# Fitting an antibody to a bacterial monooxygenase

The starting design is an antibody Fv that sits on a mostly helical face of an antibiotic biosynthesis monooxygenase from Rhodospirillales.

Target sequence: MSHRAIVFRAECKPEFRADFIARAQRHAAVVRSEPGCIRCDVLVPVEDGNVIFLYELFDDEAALKAHSEMPYMPGWREDIAPMVITRDATFTIVTND

Starting design: VH: QVQLVQSGAEVKKPGASVKVSCKAFGYTFTSYLIHWVRQAPGQGLEWVGWIYPGIGLANYAQKFQGRVTMTRDTSISTAYMELSRLRSDDTAVYYCARLDDRDLAFDIWGQGTMVTVSS VL: DIQMTQSPSSVSASVGDRVTIACRASESVLDFLNWYQQRPGKAPQLLIYAANKLHSGVPSRFSGSGSGTDFTLTINSLQPEDFATYYCQQQYSRYATFGGGTKLEIK

Predicted starting complex, target first:
């Protein structure tokens, strides 16, 4: 019933910021094709900085589970690993949908 | 060698259904999406949808929603597309294609399956 | 859906010519634009992905350019085997879409 969101945060190595954004945009394009994906945004700070976010919104828990099982998820993690200093995914429930 | 091999040509009457198969060779079937694309005689390419064989999740073009079903059998590395309530304008060659999710492009295509719908 | 418009719908050219084919998206697709070649009676084959990157084994006489909404495929020094129909295709949105195609005929 309630929508599920991922708030993904990556602190990029300065020399990989542009590469990370481009790779994340390609990832988001595939994620948006999932029937249970409502949106997948790549967010850059308003001020110049190397912390990049993805906001990923899914229909429900089942849609989030299906997303976690998609074949492109391991390649995404592997490709971004050398680009980031830290990364974190917070799994949330939307309270006002 | 990496390839997709499709089932043979079909002739159907309006109102019937058709099920086209697409067998994968030379790669891990459950690691890639399979897309379906059709081409009416003398016409351009039209996207139908995709299936992920690993969990059976599918996404269909709005035009085909309610008439198309995509399935798979992972034990024989085969994807299927079934189109129901056929009409004459469904006459086309139906292709399956593998999406390379790093390049976001169809890097391997099946040979195509001609489906003819006529009374 | 994102509409993809190709021009021209057909072109006649001679071996050795330079040919340019245009593709326009109804809204930005960033660089998620692919080009395919389809020879008569054959399945399409990938030529270019990400707007300007050549697929493995594609001759360097092919090149792509553009971003956002306006894209170009260029064939330098046309060869006899380049007689085919060319399609652009966007992979940005939930619903992939193809251009209408450009038929290249050798004069």
């Amino acid at each position: 019933m309630s929508h599920r969101a991922i708030v993904f945060r990556a602190e990029c190595k300065p020399e990989f910021r542009a590469d990370f954004i481009a790779r994340a945009q390609r990832h988001a394009a595939v994620v948006r094709s999932e029937p249970g994906c409502i949106r997948c945004d790549v967010l850059v700070p308003v001020e110049d900085g190397n912390v990049i976010f993805l906001y990923e919104l899914f229909d429900d828990e089942a849609a989030l589970k299906a997303h976690s099982e998609m074949p492109y998820m391991p390649g995404w993690r592997e490709d971004i690993a050398p680009m980031v200093i830290t990364r974190d995914a917070t799994f949330t429930i939307v309270t006002n949908d | 060698q990496v390839q997709l091999v499709q089932s043979g040509a079909e002739v159907k009457k309006p109102g019937a259904s058709v099920k086209v198969s697409c067998k994968a060779f030379g790669y891990t079937f459950t690691s890639y999406l399979i897309h379906w694309v059709r081409q009416a005689p003398g016409q351009g390419l039209e996207w139908v949808g995709w299936i992920y064989p690993g969990i059976g999740l599918a996404n269909y073009a709005q035009k085909f929603q309610g008439r198309v079903t995509m399935t798979r059998d992972t034990s024989i590395s085969t994807a299927y597309m079934e189109l129901s309530r056929l009409r004459s304008d469904d006459t086309a060659v139906y292709y399956c294609a593998r999406l390379d999710d790093r390049d976001l492009a169809f890097d391997i295509w099946g040979q195509g399956t001609m489906v003819t719908v006529s009374s | 859906d994102i509409q993809m418009t190709q021009s021209p719908s057909s072109v006649s050219a001679s071996v050795g010519d330079r040919v340019t084919i245009a593709c326009r998206a109804s809204e930005s697709v960033l660089d998620f634009l692919n080009w395919y070649q389809q020879r008569p009676g054959k399945a399409p084959q990938l030529l270019i992905y990400a707007a300007n990157k050549l697929h493995s084994g594609v001759p360097s006489r092919f090149s792509g350019s553009g971003s956002g909404t306006d894209f170009t495929l260029t064939i330098n020094s046309l060869q006899p085997e380049d007689f085919a129909t060319y399609y652009c295709q966007q992979q940005y949105s939930r619903y992939a879409t193809f251009g209408g195609g450009t038929k290249l005929e050798i004069k």

All structures and outcomes here are computed predictions, judged at the interface rather than measured. H: and L: mark the antibody's heavy and light chains, and residues without a prefix belong to the target. Numbering is sequential along each chain.

The second heavy loop covers Pro35, Met70 and Pro71 with H:Trp50, H:Tyr52 and H:Leu57. In the third, H:Arg102 forms salt bridges with Glu78 and Asp79, while H:Leu104 rests against Arg26 and Val30. From the light chain, L:Phe32 lies along Gln25, Arg26 and Ala29, and L:Arg94 reaches the target loop around Pro35.

## 1. Tyrosine at L:94

Which is predicted to bind more tightly, the starting design or a variant changing L:arginine 94 to tyrosine? The starting design, by a wide computed margin.

L:Arg94 touches Ser33 and hydrogen bonds to the backbone of Glu34, Pro35 and Cys37. A rigid aromatic ring probably cannot reproduce those bonds, though the variant cannot be placed reliably enough to check.

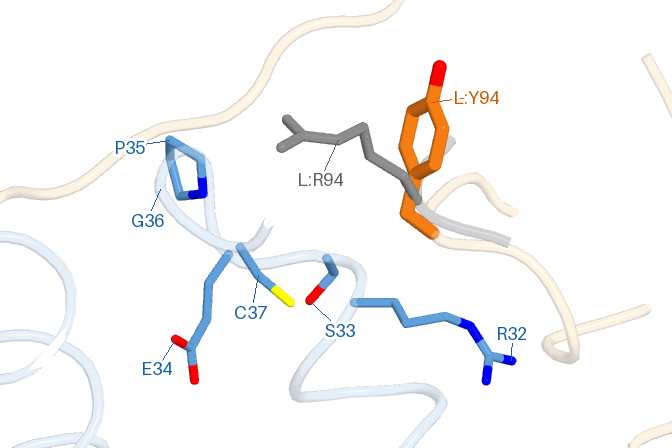
L:arginine 94 to tyrosine, with the old side chain in gray, the new one in orange and target residues Arg32 to Cys37 in blue. Only one of the repeated predictions is pictured each time, with dashes for its possible hydrogen bonds; some don't hold up in repeat predictions, and the text doesn't count them.

## 2. Changes at H:52, H:59 and L:92

How would the binder fare with H:tyrosine 52 to methionine, H:asparagine 59 to histidine and L:tyrosine 92 to aspartate? Far worse, the prediction says, so the starting design remains the current lead.

H:Tyr52 covers Met70 and Pro71, H:Asn59 bonds to the Ser33 backbone, and L:Tyr92 leans on Arg32. Removing two aromatic rings may cost packing, but no dependable pose emerges and no single change can be blamed.

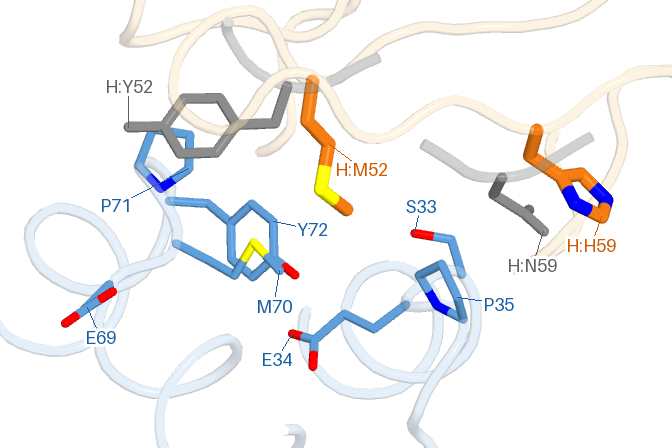
H:tyrosine 52 to methionine and H:asparagine 59 to histidine, near Ser33, Pro35, Met70 and Pro71.

## 3. Aspartate at L:94

Is changing L:arginine 94 to aspartate expected to weaken binding? Yes, predicted binding is much weaker.

Again the complex is too uncertain to inspect. Aspartate is short, negative and unable to donate side-chain hydrogen bonds, which plausibly makes it a poor partner for the loop's backbone carbonyls.

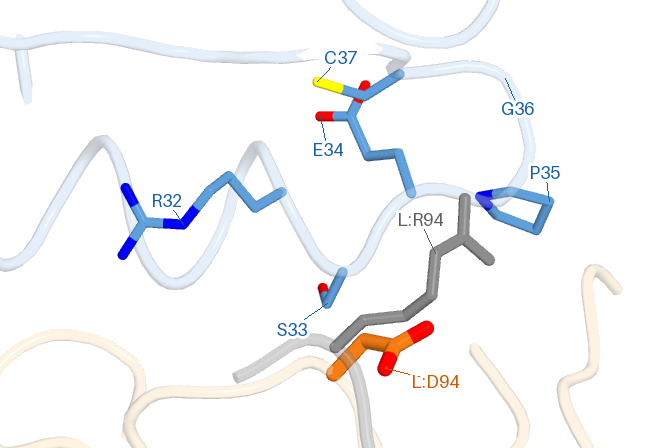
L:arginine 94 to aspartate, beside Arg32 to Cys37.

## 4. Leucine at L:94

What does changing L:arginine 94 to leucine do to binding? It enhances predicted binding, and this variant becomes the current lead.

Leucine gives up the loop hydrogen bonds, nestles against Val30, Ser33 and Tyr72, and bonds to Ser33 through its backbone. L:Gln91 and L:Tyr92 pick up Arg26, while H:Trp50 leaves Ser33 and Glu34. The new nonpolar packing and shifted fit seem to outweigh the losses.

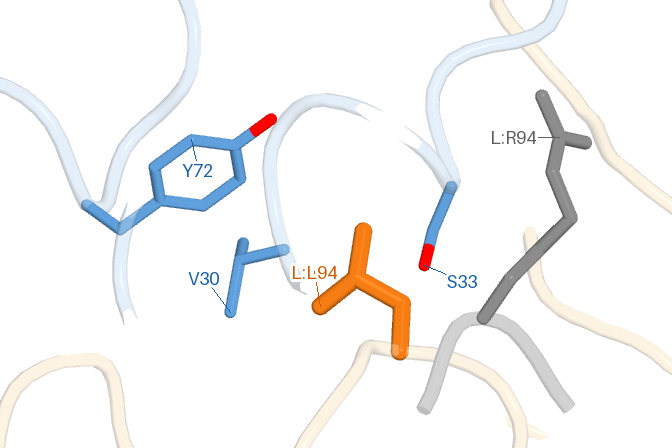
L:arginine 94 to leucine in superimposed designs, with Val30, Ser33 and Tyr72.

## 5. Changes at H:52, H:55 and L:92

Would a variant with H:tyrosine 52 to glutamate, H:isoleucine 55 to phenylalanine and L:tyrosine 92 to glutamate beat the current lead? Probably not; it is predicted to fall far short.

In the lead, H:Tyr52 and H:Ile55 both contact Glu69, and L:Tyr92 lies against Arg26 and Ala29. A glutamate near Glu69 could be repelled, but with simultaneous changes and no trustworthy pose, that remains a guess.

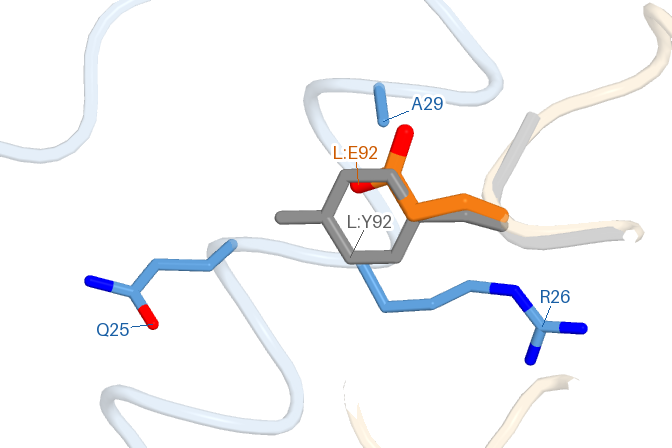
L:tyrosine 92 to glutamate in superimposed designs, with Gln25, Arg26 and Ala29.

## 6. Histidine at H:102

Which is expected to hold the target more tightly, the current lead or a variant changing H:arginine 102 to histidine? The prediction favors the lead.

Arginine touches Gly75 and forms a salt bridge with Asp79. Histidine hydrogen bonds to Asp79 instead and uses its backbone to reach Arg26, which L:Gln91 and L:Tyr92 release. In this setting, the new bonds apparently fail to repay the lost charge pairing and light-chain contacts.

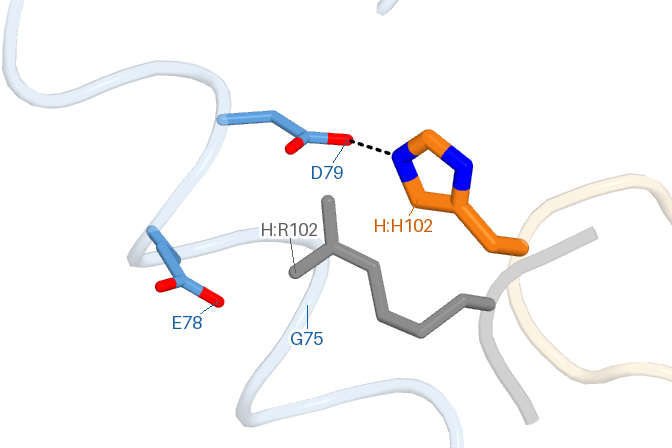
H:arginine 102 to histidine, near Gly75, Glu78 and Asp79.

## 7. Phenylalanine at H:99

Were the binder to carry H:leucine 99 to phenylalanine, how would it fare? It is expected to do worse than the current lead.

Leucine has no consistent target contact, whereas the larger ring reaches Val30. However, L:Leu94 loses Tyr72 and L:Tyr92 loses Arg26. Since L:Leu94 also uses Val30, the two side chains may compete for one patch.

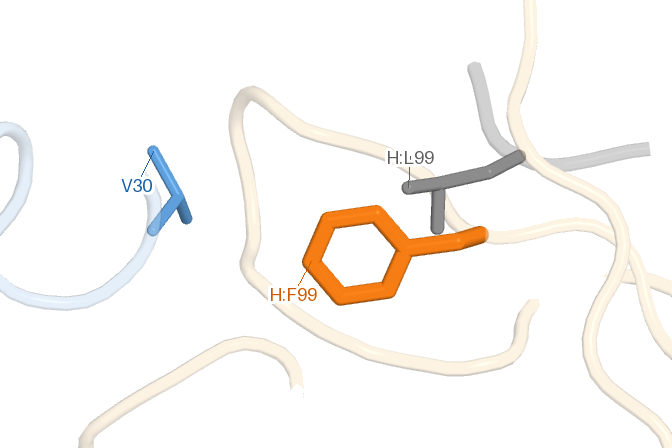
H:leucine 99 to phenylalanine, beside Val30.

## 8. Histidine at L:91

Is changing L:glutamine 91 to histidine predicted to make a weaker binder? Yes, the modelled binding is weaker.

The backbone hydrogen bond from L:Gln91 to Arg26 disappears, and histidine finds no lasting contact of its own. L:Leu94 also slips off Tyr72, suggesting that the ring disturbs how this loop sits.

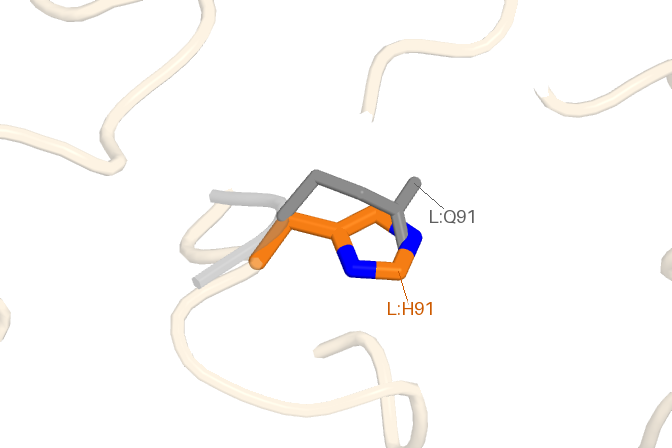
L:glutamine 91 to histidine, with no target residue close enough to show.

## 9. Serine at H:101

What follows from changing H:aspartate 101 to serine? Predicted binding is essentially unaltered, and the current lead keeps its aspartate.

Aspartate only grazes Pro71 and Tyr72, while serine settles against Pro71. Meanwhile, H:Asn59 loses its bond to Ser33, and L:Gln91 and L:Tyr92 let go of Arg26. Gains and losses may simply cancel.

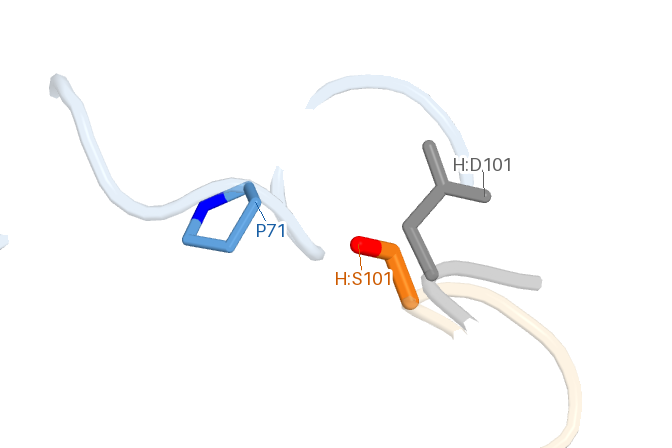
H:aspartate 101 to serine, beside Pro71.

## 10. Changes at H:99, H:102 and L:94

If built, would a variant with H:leucine 99 to phenylalanine, H:arginine 102 to histidine and L:leucine 94 to lysine beat the current lead? Most likely, yes: predicted binding improves, and all three changes carry forward.

L:Lys94 lies against Arg32 and Ser33 and restores the hydrogen bonds to the Glu34, Pro35 and Cys37 backbone. H:Phe99 takes Val30, and the H:His102 backbone bonds to Arg26.

Each heavy-chain change is unfavorable alone, so context matters. Perhaps lysine leaves Val30 free for phenylalanine, but this step cannot divide the credit.

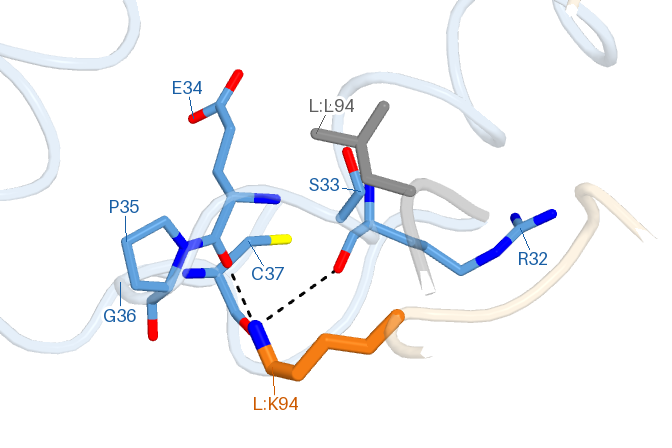
L:leucine 94 to lysine in superimposed designs, with Arg32 to Cys37.

## 11. Changes at H:59, H:99 and L:32

Which is predicted to bind more tightly, the current lead or a variant with H:asparagine 59 to serine, H:phenylalanine 99 to leucine and L:phenylalanine 32 to tryptophan? The lead, and the computed gap is large.

H:Ser59 keeps the bond to Ser33, but H:Leu99 hardly reaches Val30, and L:Trp32 trades Gln25 for Val30. H:Trp50 also loses Met70, and H:His102 its bond to Arg26. Redistributing bulk around Val30 may unsettle the fit, though no change is isolated.

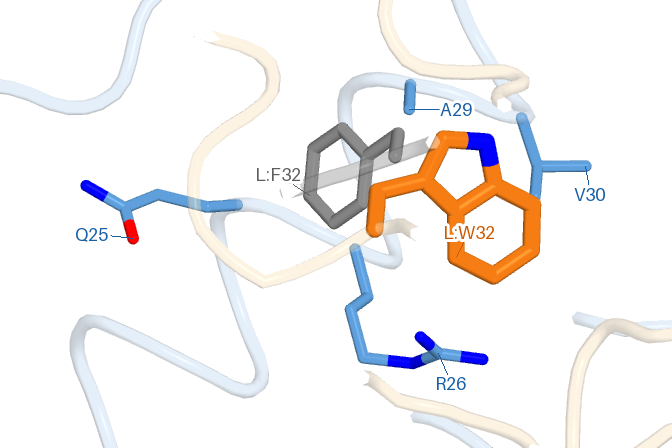
L:phenylalanine 32 to tryptophan, near Gln25, Arg26, Ala29 and Val30.

## 12. Arginine at L:94

How would the binder fare after changing L:lysine 94 to arginine? It is predicted to do far worse than the current lead.

Arginine keeps the charge and the same loop hydrogen bonds. It touches Pro35 in place of Arg32, and H:Asn59 loses Pro35. Its broader tip may fit less well, but these modest differences do not explain so large a drop.

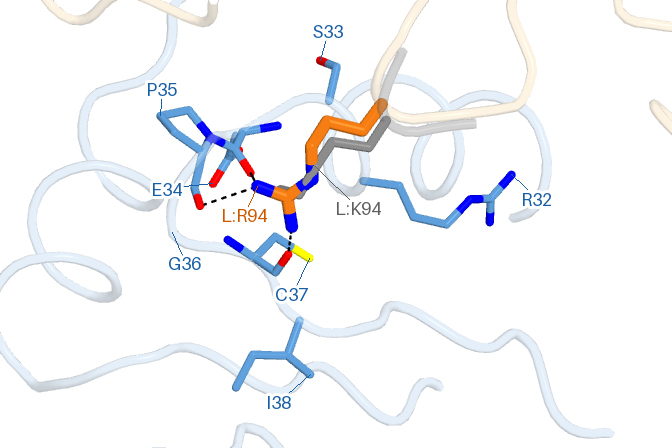
L:lysine 94 to arginine, beside Arg32 to Ile38.

## 13. Glycine at H:102

Is changing H:histidine 102 to glycine expected to weaken binding? No, predicted binding is about the same, and histidine stays in the current lead.

Both residues hydrogen bond to Arg26 through their backbone. Glycine has no side chain, so the histidine ring probably adds little in this design.

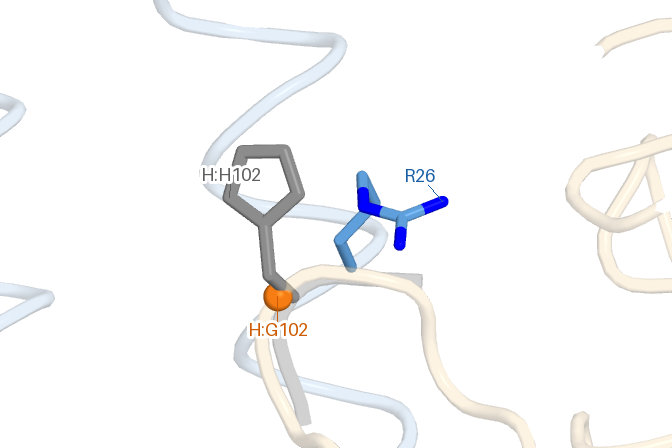
H:histidine 102 to glycine, beside Arg26.

## 14. Serine at H:101 again

What does changing H:aspartate 101 to serine do in this background? It strengthens predicted binding, and the variant becomes the current lead.

Serine keeps the contact with Tyr72 and adds a backbone hydrogen bond to Arg23. H:Leu33 gains Tyr72 and H:Tyr52 bonds to the Glu69 backbone, although H:Trp50 and H:Ile55 give up some packing. A small neutral residue may let the heavy chain settle closer, a benefit that, given step 9, seems to depend on its neighbors.

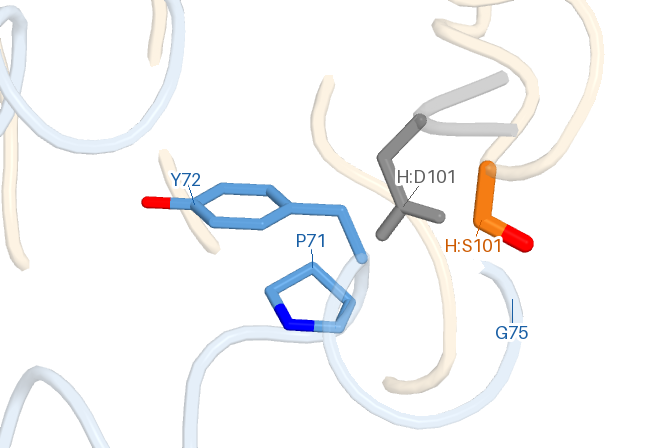
H:aspartate 101 to serine in superimposed designs, with Pro71, Tyr72 and Gly75.

## 15. Changes at H:31, H:33 and H:99

Would H:serine 31 to lysine, H:leucine 33 to glutamate and H:phenylalanine 99 to asparagine together beat the current lead? Probably not; computed binding falls sharply.

H:Lys31 merely brushes Pro71, as serine does. H:Glu33 abandons leucine's packing against Pro71 and Tyr72, H:Asn99 loses Val30, and H:Ser101 releases Arg23 and Tyr72. Polar side chains likely suit these nonpolar surfaces poorly, though their separate effects are unknown.

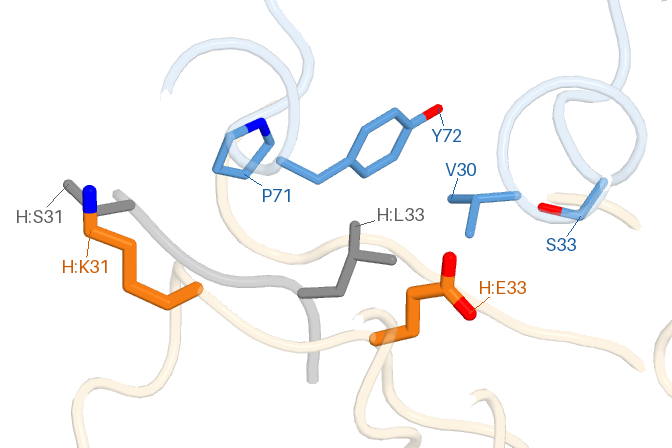
H:leucine 33 to glutamate and H:serine 31 to lysine, with Val30, Ser33, Pro71 and Tyr72.

## What this target wants

The best design overall comes from step 14 and is predicted to bind far better than the start, with a confidently modelled interface. It carries H:Phe99, H:Ser101, H:His102 and L:Lys94.

Final design: VH: QVQLVQSGAEVKKPGASVKVSCKAFGYTFTSYLIHWVRQAPGQGLEWVGWIYPGIGLANYAQKFQGRVTMTRDTSISTAYMELSRLRSDDTAVYYCARFDSHDLAFDIWGQGTMVTVSS VL: DIQMTQSPSSVSASVGDRVTIACRASESVLDFLNWYQQRPGKAPQLLIYAANKLHSGVPSRFSGSGSGTDFTLTINSLQPEDFATYYCQQQYSKYATFGGGTKLEIK

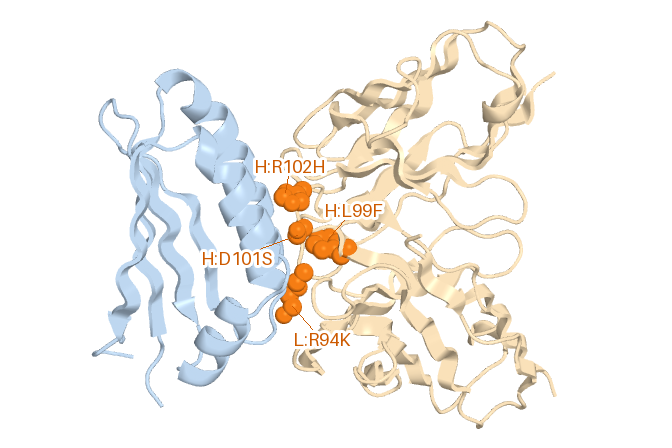
The whole final complex, with the target in pale blue, the binder in pale orange and side chains that differ from the start as orange spheres.

The predictions favor nonpolar and aromatic cover across this face. H:Leu33, H:Trp50, H:Tyr52 and H:Leu57 share Pro35, Met70, Pro71 and Tyr72, while H:Phe99, H:Leu104 and L:Phe32 gather around Val30. Polar contacts complete the fit, including H:Asn59 to the Ser33 backbone and a salt bridge from L:Asp31 to Arg26.

They also favor matched combinations. At L:94, leucine suits the original heavy chain, and lysine suits one carrying H:Phe99 and H:His102. Lysine's only steady contact in the final model is Ser33, so loop hydrogen bonds cannot be the whole explanation. In that setting, H:101 prefers small, neutral serine to aspartate. H:102 looks more tolerant: histidine ends up bonding to Glu78 and Asp79, yet glycine matches it in the preceding lead.

The predictions argue against tyrosine, aspartate or a return to arginine at L:94, against histidine at L:91, and against adding H:Phe99 or H:His102 singly alongside L:Leu94. More tentatively, since those changes come in groups, they disfavor replacing the interface's aromatic and aliphatic side chains with acidic ones.